User: A tyrosine sits among the greasy side chains of this helical site on FlhD, a flagellar transcriptional regulator from Paraburkholderia fungorum. What can substitutions in an 89-residue minibinder teach about that surface?

Target: MEEESDISDAIAKFNLSYLLLAQRMLREDRESGKRMLGVSDVLAGRICSLTSAEMEVLAQTEELVCQLRVHVAPGRA

Starting binder: SSERERIKRAFNRFMDKVLEMLKDNEEEKELAELFDELGRTLLRKAKSVEEAKKFGKSFAEAVFNHFRPYIEEDPELMELFIKLLSALQ

A model of the two together, with the target as the first chain:
């Protein structure tokens, strides 16, 4: 019997790939990228500001990031 | 179950058409390929029809949000999307 890769692992792989692609699309053509991704200009800016480490953390949510607000304000106290 | 197979078939027919329509648009095709891989994996790993419907509904919403212009402009793609939604209900 094949044990499933955790559904969480599949979601994390998708999320990371999605965020990397989203950054590329927004950096190449901001207005077109916003339209393709369905995101506001504020969220587009936050996506473009994500570091690799931050994307890896966000990718590990168990929810699809393509429908979530991306939070990019690290270090708040 | 035959309901899970209907969901998978509706999903595959819809995504195959999306990917065909996007073959000349590399970034959108790449995005659609991510959705295709995720959807196939989730439907394959779902433990029940109910779980498959849950995953499919979240997937369908995300896909519509990203490919709406193509779905709205192509009657065949719209029909395939509606069939997918129907299978998920």
């Amino acid at each position: 019997m094949e044990e499933e890769s955790d559904i969480s692992d599949a979601i994390a792989k998708f999320n990371l790939s999605y965020l990397l692609l989203a950054q590329r699309m927004l950096r190449e053509d901001r207005e077109s990228g916003k339209r393709m991704l369905g995101v506001s200009d504020v969220l587009a800016g936050r996506i473009c500001s994500l570091t690799s480490a931050e994307m890896e953390v966000l990718a590990q949510t168990e929810e699809l990031v393509c429908q979530l607000r991306v939070h990019v304000a690290p270090g708040r106290a | 179950s035959s309901e899970r197979e209907r969901i998978k078939r509706a999903f595959n027919r819809f995504m195959d058409k999306v990917l065909e329509m996007l073959k000349d648009n590399e970034e959108e095709k790449e995005l659609a390929e991510l959705f295709d891989e995720l959807g196939r994996t989730l439907l394959r790993k779902a433990k029940s029809v109910e779980e498959a419907k849950k995953f499919g509904k979240s997937f369908a919403e995300a896909v519509f949000n990203h490919f709406r212009p193509y779905i709205e402009e192509d009657p065949e793609l719209m029909e395939l999307f509606i069939k997918l939604l129907s299978a998920l209900q």

Reply: Each variant is compared with the template, the best design so far. Every structure and binding effect here is computed, and however believable, none is measured.

User: What does F35M do? Binder Phe35, in helix 2, rests against target Phe14 and Cys66.

Reply: It is predicted to diminish binding. Methionine keeps Phe14 but loses Cys66, and the binder also gives up a salt bridge to target Lys13 and contact with Ile11. A rigid ring probably fills this space better than a flexible chain.

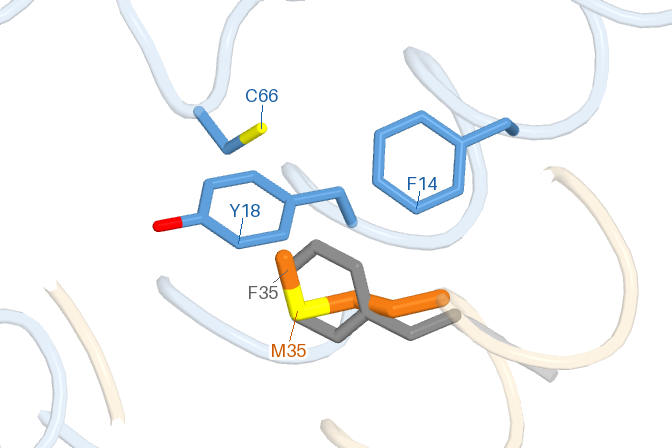
F35M near target Phe14, Tyr18 and Cys66, with the old side chain gray, the new one orange and target residues blue. These views use one predicted model apiece and draw its polar contacts as dashes; a bond that most other predictions lack is treated as absent in the text.

User: What about L31I, L38V, K45E and K47L together? Binder Leu31 meets target Tyr18 and Leu21; Leu38 meets Ile11, Phe14 and Leu64; Lys45 meets Ile7; and loop residue Lys47 grazes Glu4.

Reply: The combination is predicted to diminish binding sharply. No reliable bound arrangement emerges, so the contacts cannot be read and no single substitution can be blamed.

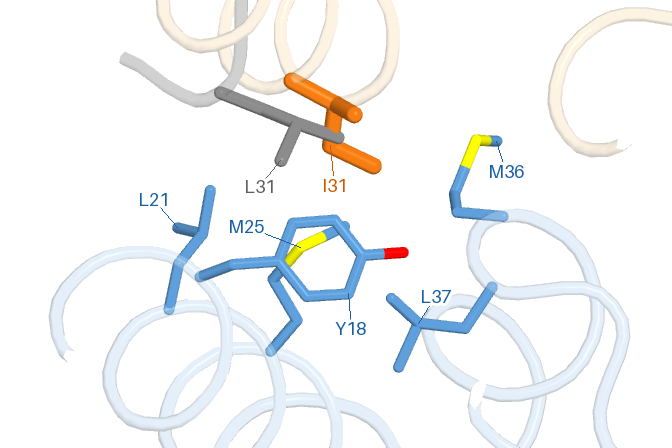
L31I with target Tyr18, Leu21, Met25, Met36 and Leu37.

User: And L38I alone, where the leucine touches target Ile11, Phe14 and Leu64?

Reply: Predicted binding is essentially unchanged, so the template stays. Isoleucine keeps Phe14 and trades the other two for Ala10, while the bridge to target Lys13 disappears. This spot seems to accept either hydrophobic shape.

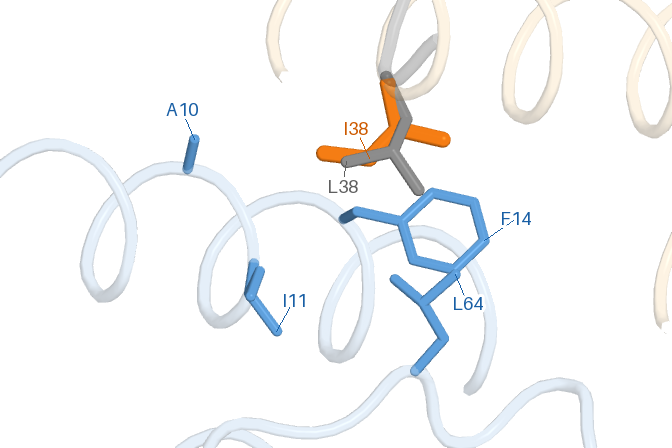
L38I with target Ala10, Ile11, Phe14 and Leu64.

User: How do E37K and K45R fare? Binder Glu37 forms that bridge to target Lys13, and Lys45 lies against Ile7.

Reply: They are predicted to diminish binding. Lys37 finds no lasting partner, Arg45 only brushes target Asp6 and Ile7, and binder Leu38 loses Ile11. A positive charge near Lys13 or looser packing on Ile7 could be responsible.

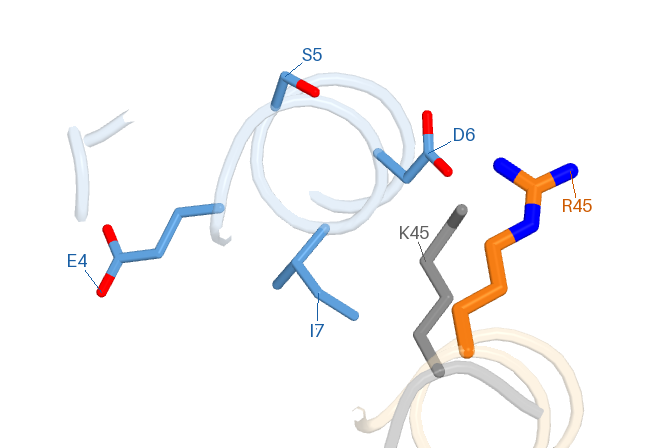
K45R with target Glu4, Ser5, Asp6 and Ile7.

User: What happens with L31I by itself, replacing the leucine on target Tyr18 and Leu21?

Reply: This substitution is predicted to diminish binding. Isoleucine keeps Leu21 and reaches Met25, but leaves Tyr18. Binder His66 also exchanges contact with target Cys66 for a hydrogen bond to the Met36 backbone. Branching closer to the backbone probably suits the space beside Tyr18 less well.

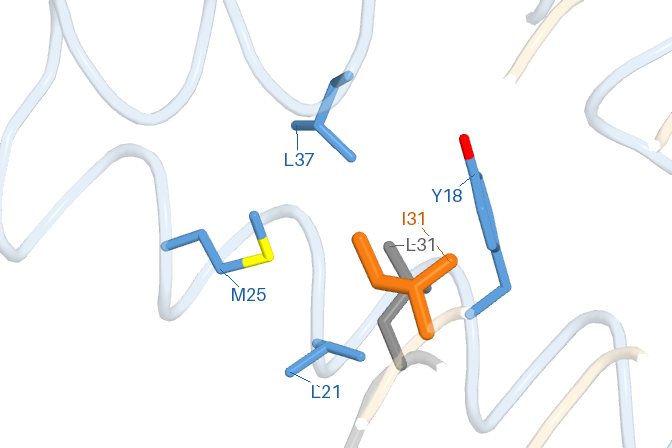
L31I with target Tyr18, Leu21, Met25 and Leu37.

User: What of E27Y and E28L, early in helix 2? Binder Glu27 touches target Met25 and sits near the target's Glu28, while the binder's own Glu28 touches target Met36.

Reply: The pair is predicted to boost binding and becomes the template. Tyr27 spreads over target Leu21, Met25, Glu28 and Met36, hydrogen bonding to that glutamate, and Leu28 keeps Met36. Binder Leu31 adds target Met25 and Leu37, though His66 loses Cys66. Relieving charge repulsion and covering the methionines with less polar groups probably help, but the credit is shared.

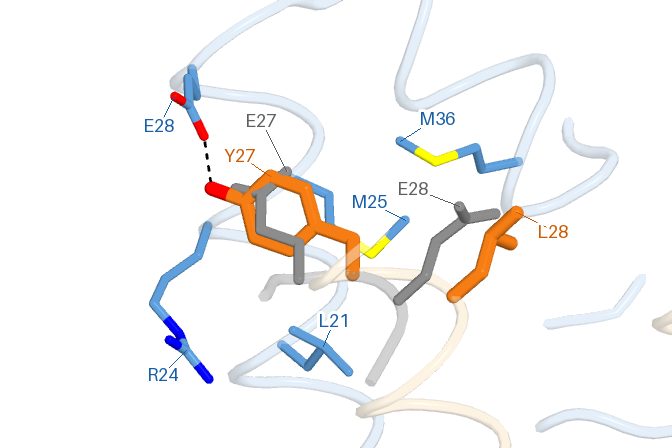
E27Y and E28L with target Leu21, Arg24, Met25, Glu28 and Met36.

User: And H66Q, in helix 3? The binder's histidine leans on target Tyr18 and hydrogen bonds to it.

Reply: Glutamine is predicted to boost binding, so it joins the template. It hydrogen bonds to target Tyr18, Arg69 and the backbone of Met36 and Leu37. Its flexible amide, both donor and acceptor, apparently outweighs some packing lost by binder Leu31 and Leu38.

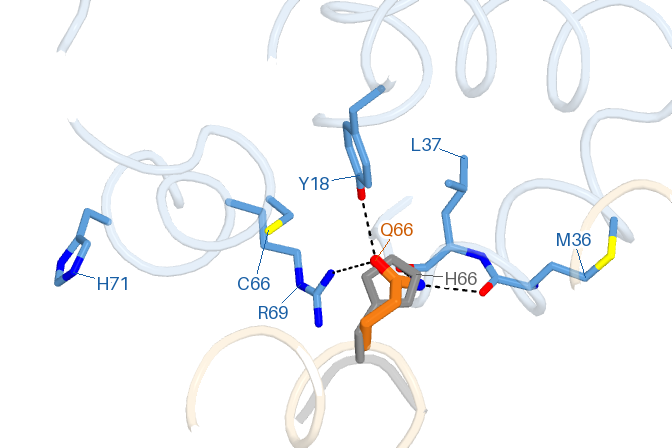
H66Q with target Tyr18, Met36, Leu37, Cys66, Arg69 and His71.

User: What do E37L and N65S do? Binder Glu37 pairs with target Lys13, and Asn65 has a backbone hydrogen bond with target Arg69.

Reply: They leave predicted binding about level and are not kept. Ser65 preserves the backbone bond, Leu37 has no stable contact, and binder Gln66 loses its bond to target Met36. The Lys13 bridge appears dispensable.

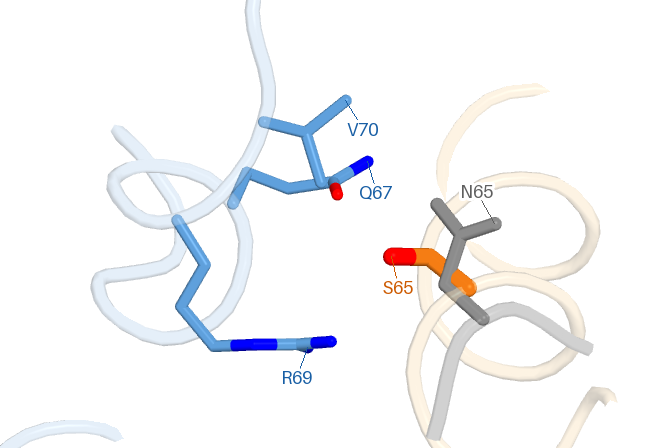
N65S with target Gln67, Arg69 and Val70.

User: How about F55Y, where the binder's helix 3 phenylalanine sits on target Ile7?

Reply: No real change in binding is predicted, and Phe55 stays. Tyrosine covers Ile7 too, and its hydroxyl gains no target partner.

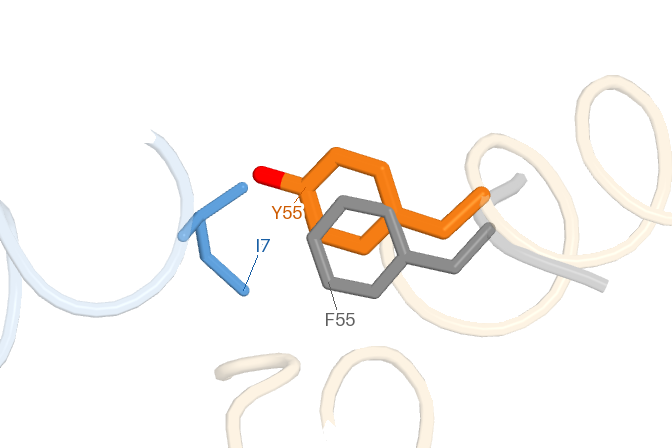
F55Y with target Ile7.

User: And R13E? Binder Arg13, in helix 1, has no persistent target contact.

Reply: Predicted binding holds steady, as does the template. Glutamate also makes no contact, which likely explains why the charge reversal matters so little.

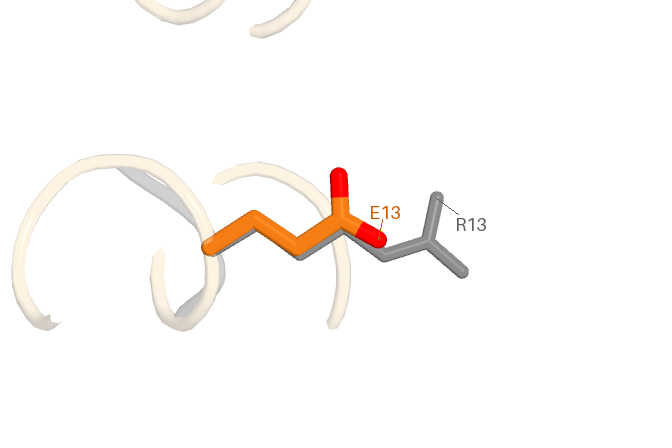
R13E, with no target residue near enough to be drawn.

User: What follows from Y27I with K47R? Binder Tyr27 covers target Leu21, Met25, Glu28 and Met36, while Lys47 skims Glu3.

Reply: Together they are predicted to diminish binding. Ile27 retains only Met25, Arg47 has no regular partner, and binder Gln66 loses its bond to the target Leu37 backbone. Reduced coverage at position 27 is a plausible cause, though it is not isolated.

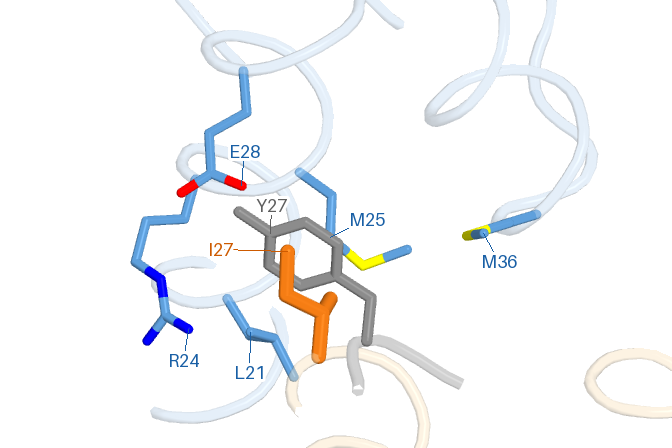
Y27I with target Leu21, Arg24, Met25, Glu28 and Met36.

User: And Y27A with A62D? That replaces the same tyrosine, plus a helix 3 alanine touching target Gln67.

Reply: The predicted effect on binding is neutral, and neither is adopted. Ala27 keeps only target Met25 and Met36, and binder Gln66 loses its bonds to Met36 and Arg69. However, Asp62 contacts target Leu64, Cys66 and Gln67, hydrogen bonding to the last, and binder Phe59 reaches Leu64. Those gains may offset the missing ring.

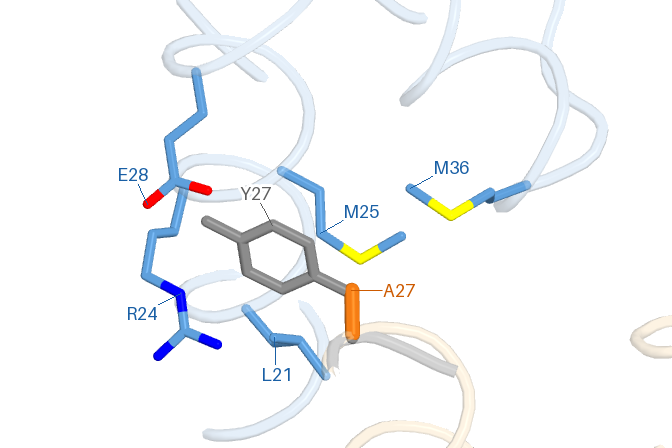
Y27A with target Leu21, Arg24, Met25, Glu28 and Met36.

User: What about L34G, E61T, A62S and Q66Y? Binder Leu34 lies across target Phe14, Ser17 and Tyr18. Ala62 touches target Gln67, Glu61 grazes it, and Gln66 bonds to Tyr18, Arg69, Met36 and Leu37.

Reply: This variant is predicted to diminish binding greatly. Gly34 hardly reaches Phe14, Thr61 loses contact, and Ser62 hydrogen bonds to Gln67. Tyr66 presses on Tyr18, Leu37 and Arg69 but keeps only the Met36 backbone bond. Glycine may leave a cavity and loosen the helix, and the lost hydrogen bonds may add to the cost.

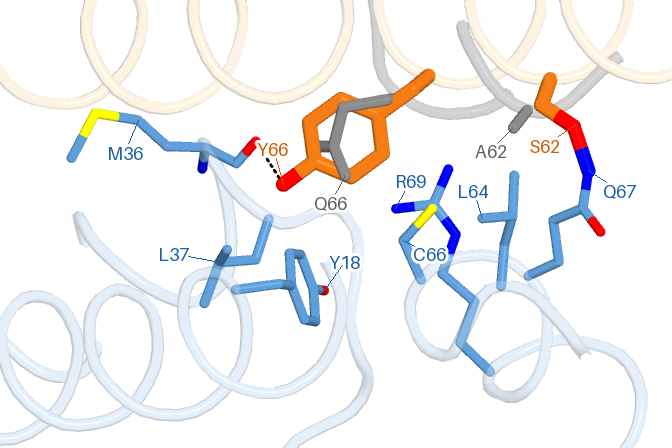
Q66Y and A62S with target Tyr18, Met36, Leu37, Leu64, Cys66, Gln67 and Arg69.

User: How do E30K and L42I compare? Binder Glu30 touches target Leu21 and forms a salt bridge with Arg24, while Leu42 rests on Ile7.

Reply: Binding is predicted to stay much the same, so the template stands. Lys30 keeps Leu21 but faces Arg24's like charge, Ile42 barely meets Ile7, and binder Gln66 loses its Arg69 bond. Extra packing by binder Tyr27 and Leu31 may compensate.

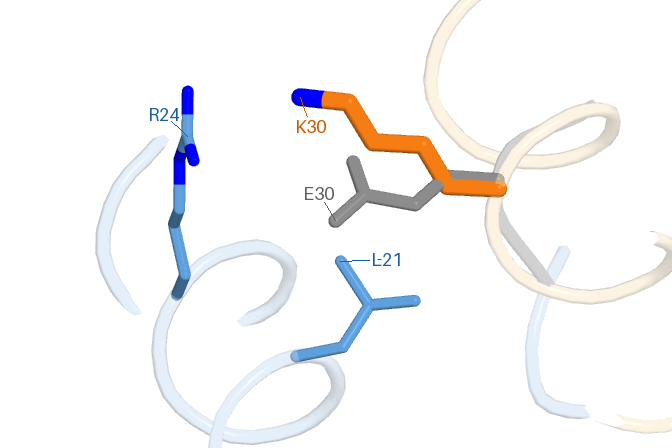
E30K with target Leu21 and Arg24.

User: And T41D, S58M, F59V and D74S? Binder Thr41 touches target Ala10, Ser58 brushes Gln67, and Phe59 and Asp74 have no consistent target contact.

Reply: The set is predicted to boost binding and becomes the template. Met58, in helix 3, now packs against target Leu64. Asp41 only grazes Ala10, Val59 and Ser74 make no contact, and binder Gln66 loses its Arg69 bond. The new hydrophobic contact is a likely contributor, though the four cannot be separated.

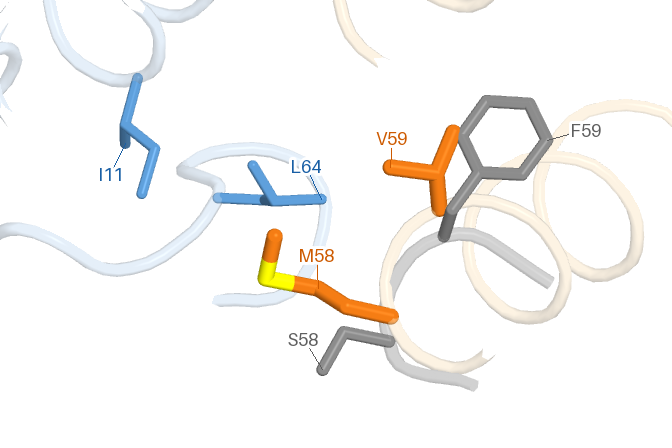
S58M and F59V with target Ile11 and Leu64.

User: What do Y27F and Q89S do? Binder Tyr27 still covers its patch and bonds to target Glu28, while terminal Gln89 has no target partner.

Reply: Little shift in binding is predicted, and they are set aside. Phe27 covers the same residues plus target Arg24 without the hydrogen bond, suggesting the hydroxyl is optional. Ser89 makes no contact.

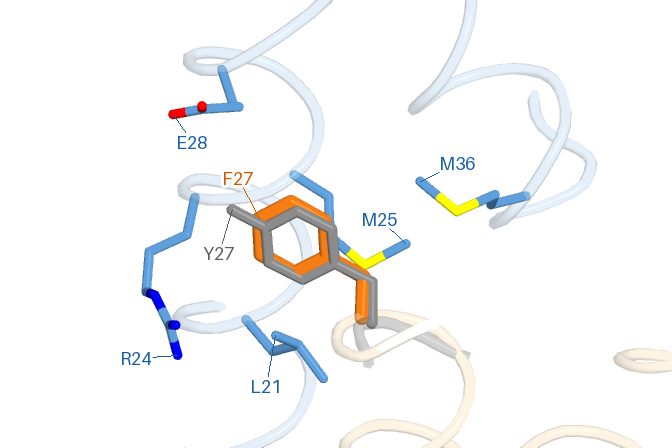
Y27F with target Leu21, Arg24, Met25, Glu28 and Met36.

User: And K47I, at a binder loop lysine that now has no steady hold on the target?

Reply: It makes no appreciable difference to predicted binding, so lysine remains. Isoleucine also fails to engage, as expected of a peripheral position.

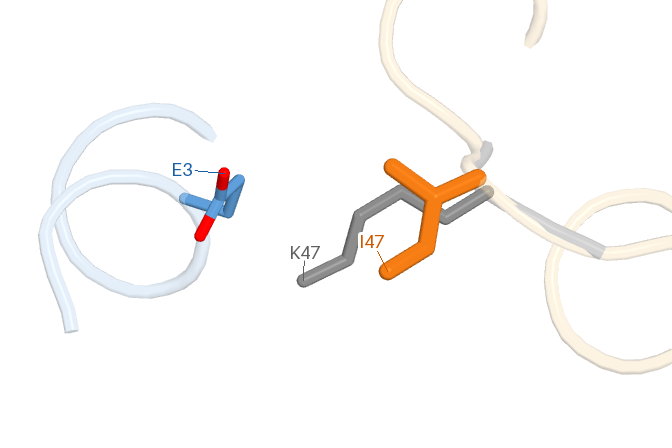
K47I with target Glu3.

User: What about Y27F with L34I? The binder's tyrosine bonds to target Glu28, and its leucine spans Phe14, Ser17 and Tyr18.

Reply: Predicted binding is again comparable, and the template is retained. Phe27 exchanges the hydrogen bond for contact with target Arg24, and Ile34 keeps all three partners. Binder Phe35 gains target Tyr18, and Asn65 a backbone bond with Arg69. Position 34 seems to tolerate either branched shape.

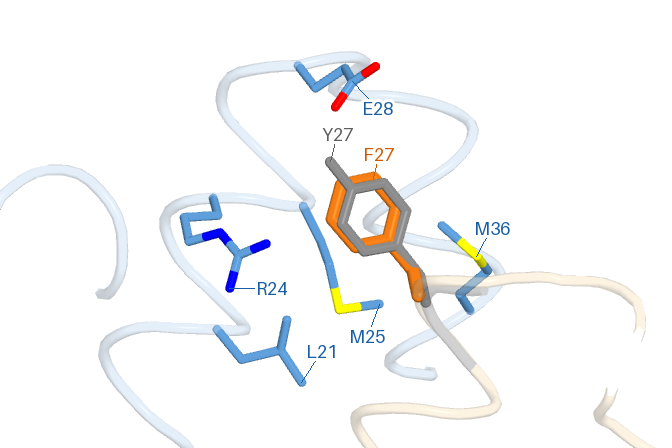
Y27F with target Leu21, Arg24, Met25, Glu28 and Met36.

User: Which design comes out best overall?

Reply: The one carrying E27Y, E28L, T41D, S58M, F59V, H66Q and D74S. It is predicted to bind far better than the starting design, with a confidently modelled interface.

Final binder: SSERERIKRAFNRFMDKVLEMLKDNEYLKELAELFDELGRDLLRKAKSVEEAKKFGKMVAEAVFNQFRPYIEESPELMELFIKLLSALQ

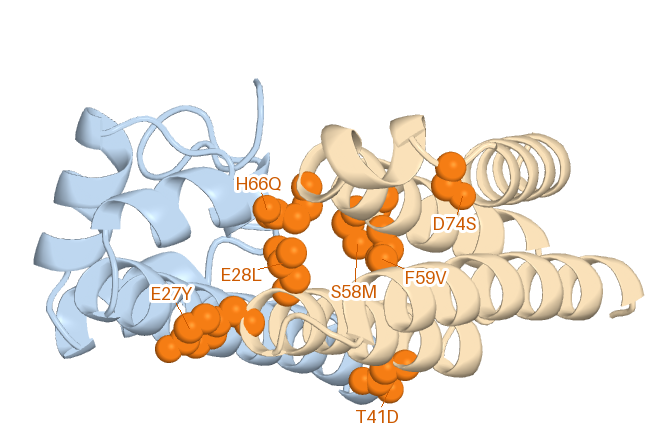
The final complex, with the target pale blue, the binder pale orange and side chains that differ from the start as orange spheres.

User: So what does this target want from a binder?

Reply: The predictions favor a hydrophobic helix face over target Phe14, Tyr18 and Leu21. On the binder, that means leucine at 31, phenylalanine at 35, and leucine or isoleucine at 34 and 38. At one end, an aromatic ring at 27 and leucine at 28 suit the patch around target Met25 and Met36. Toward the other, binder Leu42, Lys45 and an aromatic at 55 cover target Ile7, while Met58 meets Leu64. Glutamine at binder position 66 supplies hydrogen bonds to the target backbone at Met36 and Leu37.

The salt bridges from binder positions 30 and 37 look negotiable, and 13 and 47 seem to matter little. The predictions disfavor isoleucine at 31 and methionine at 35. Glycine at 34, tyrosine at 66, isoleucine at 27 and lysine at 37 also warrant caution, although each appears only alongside other substitutions.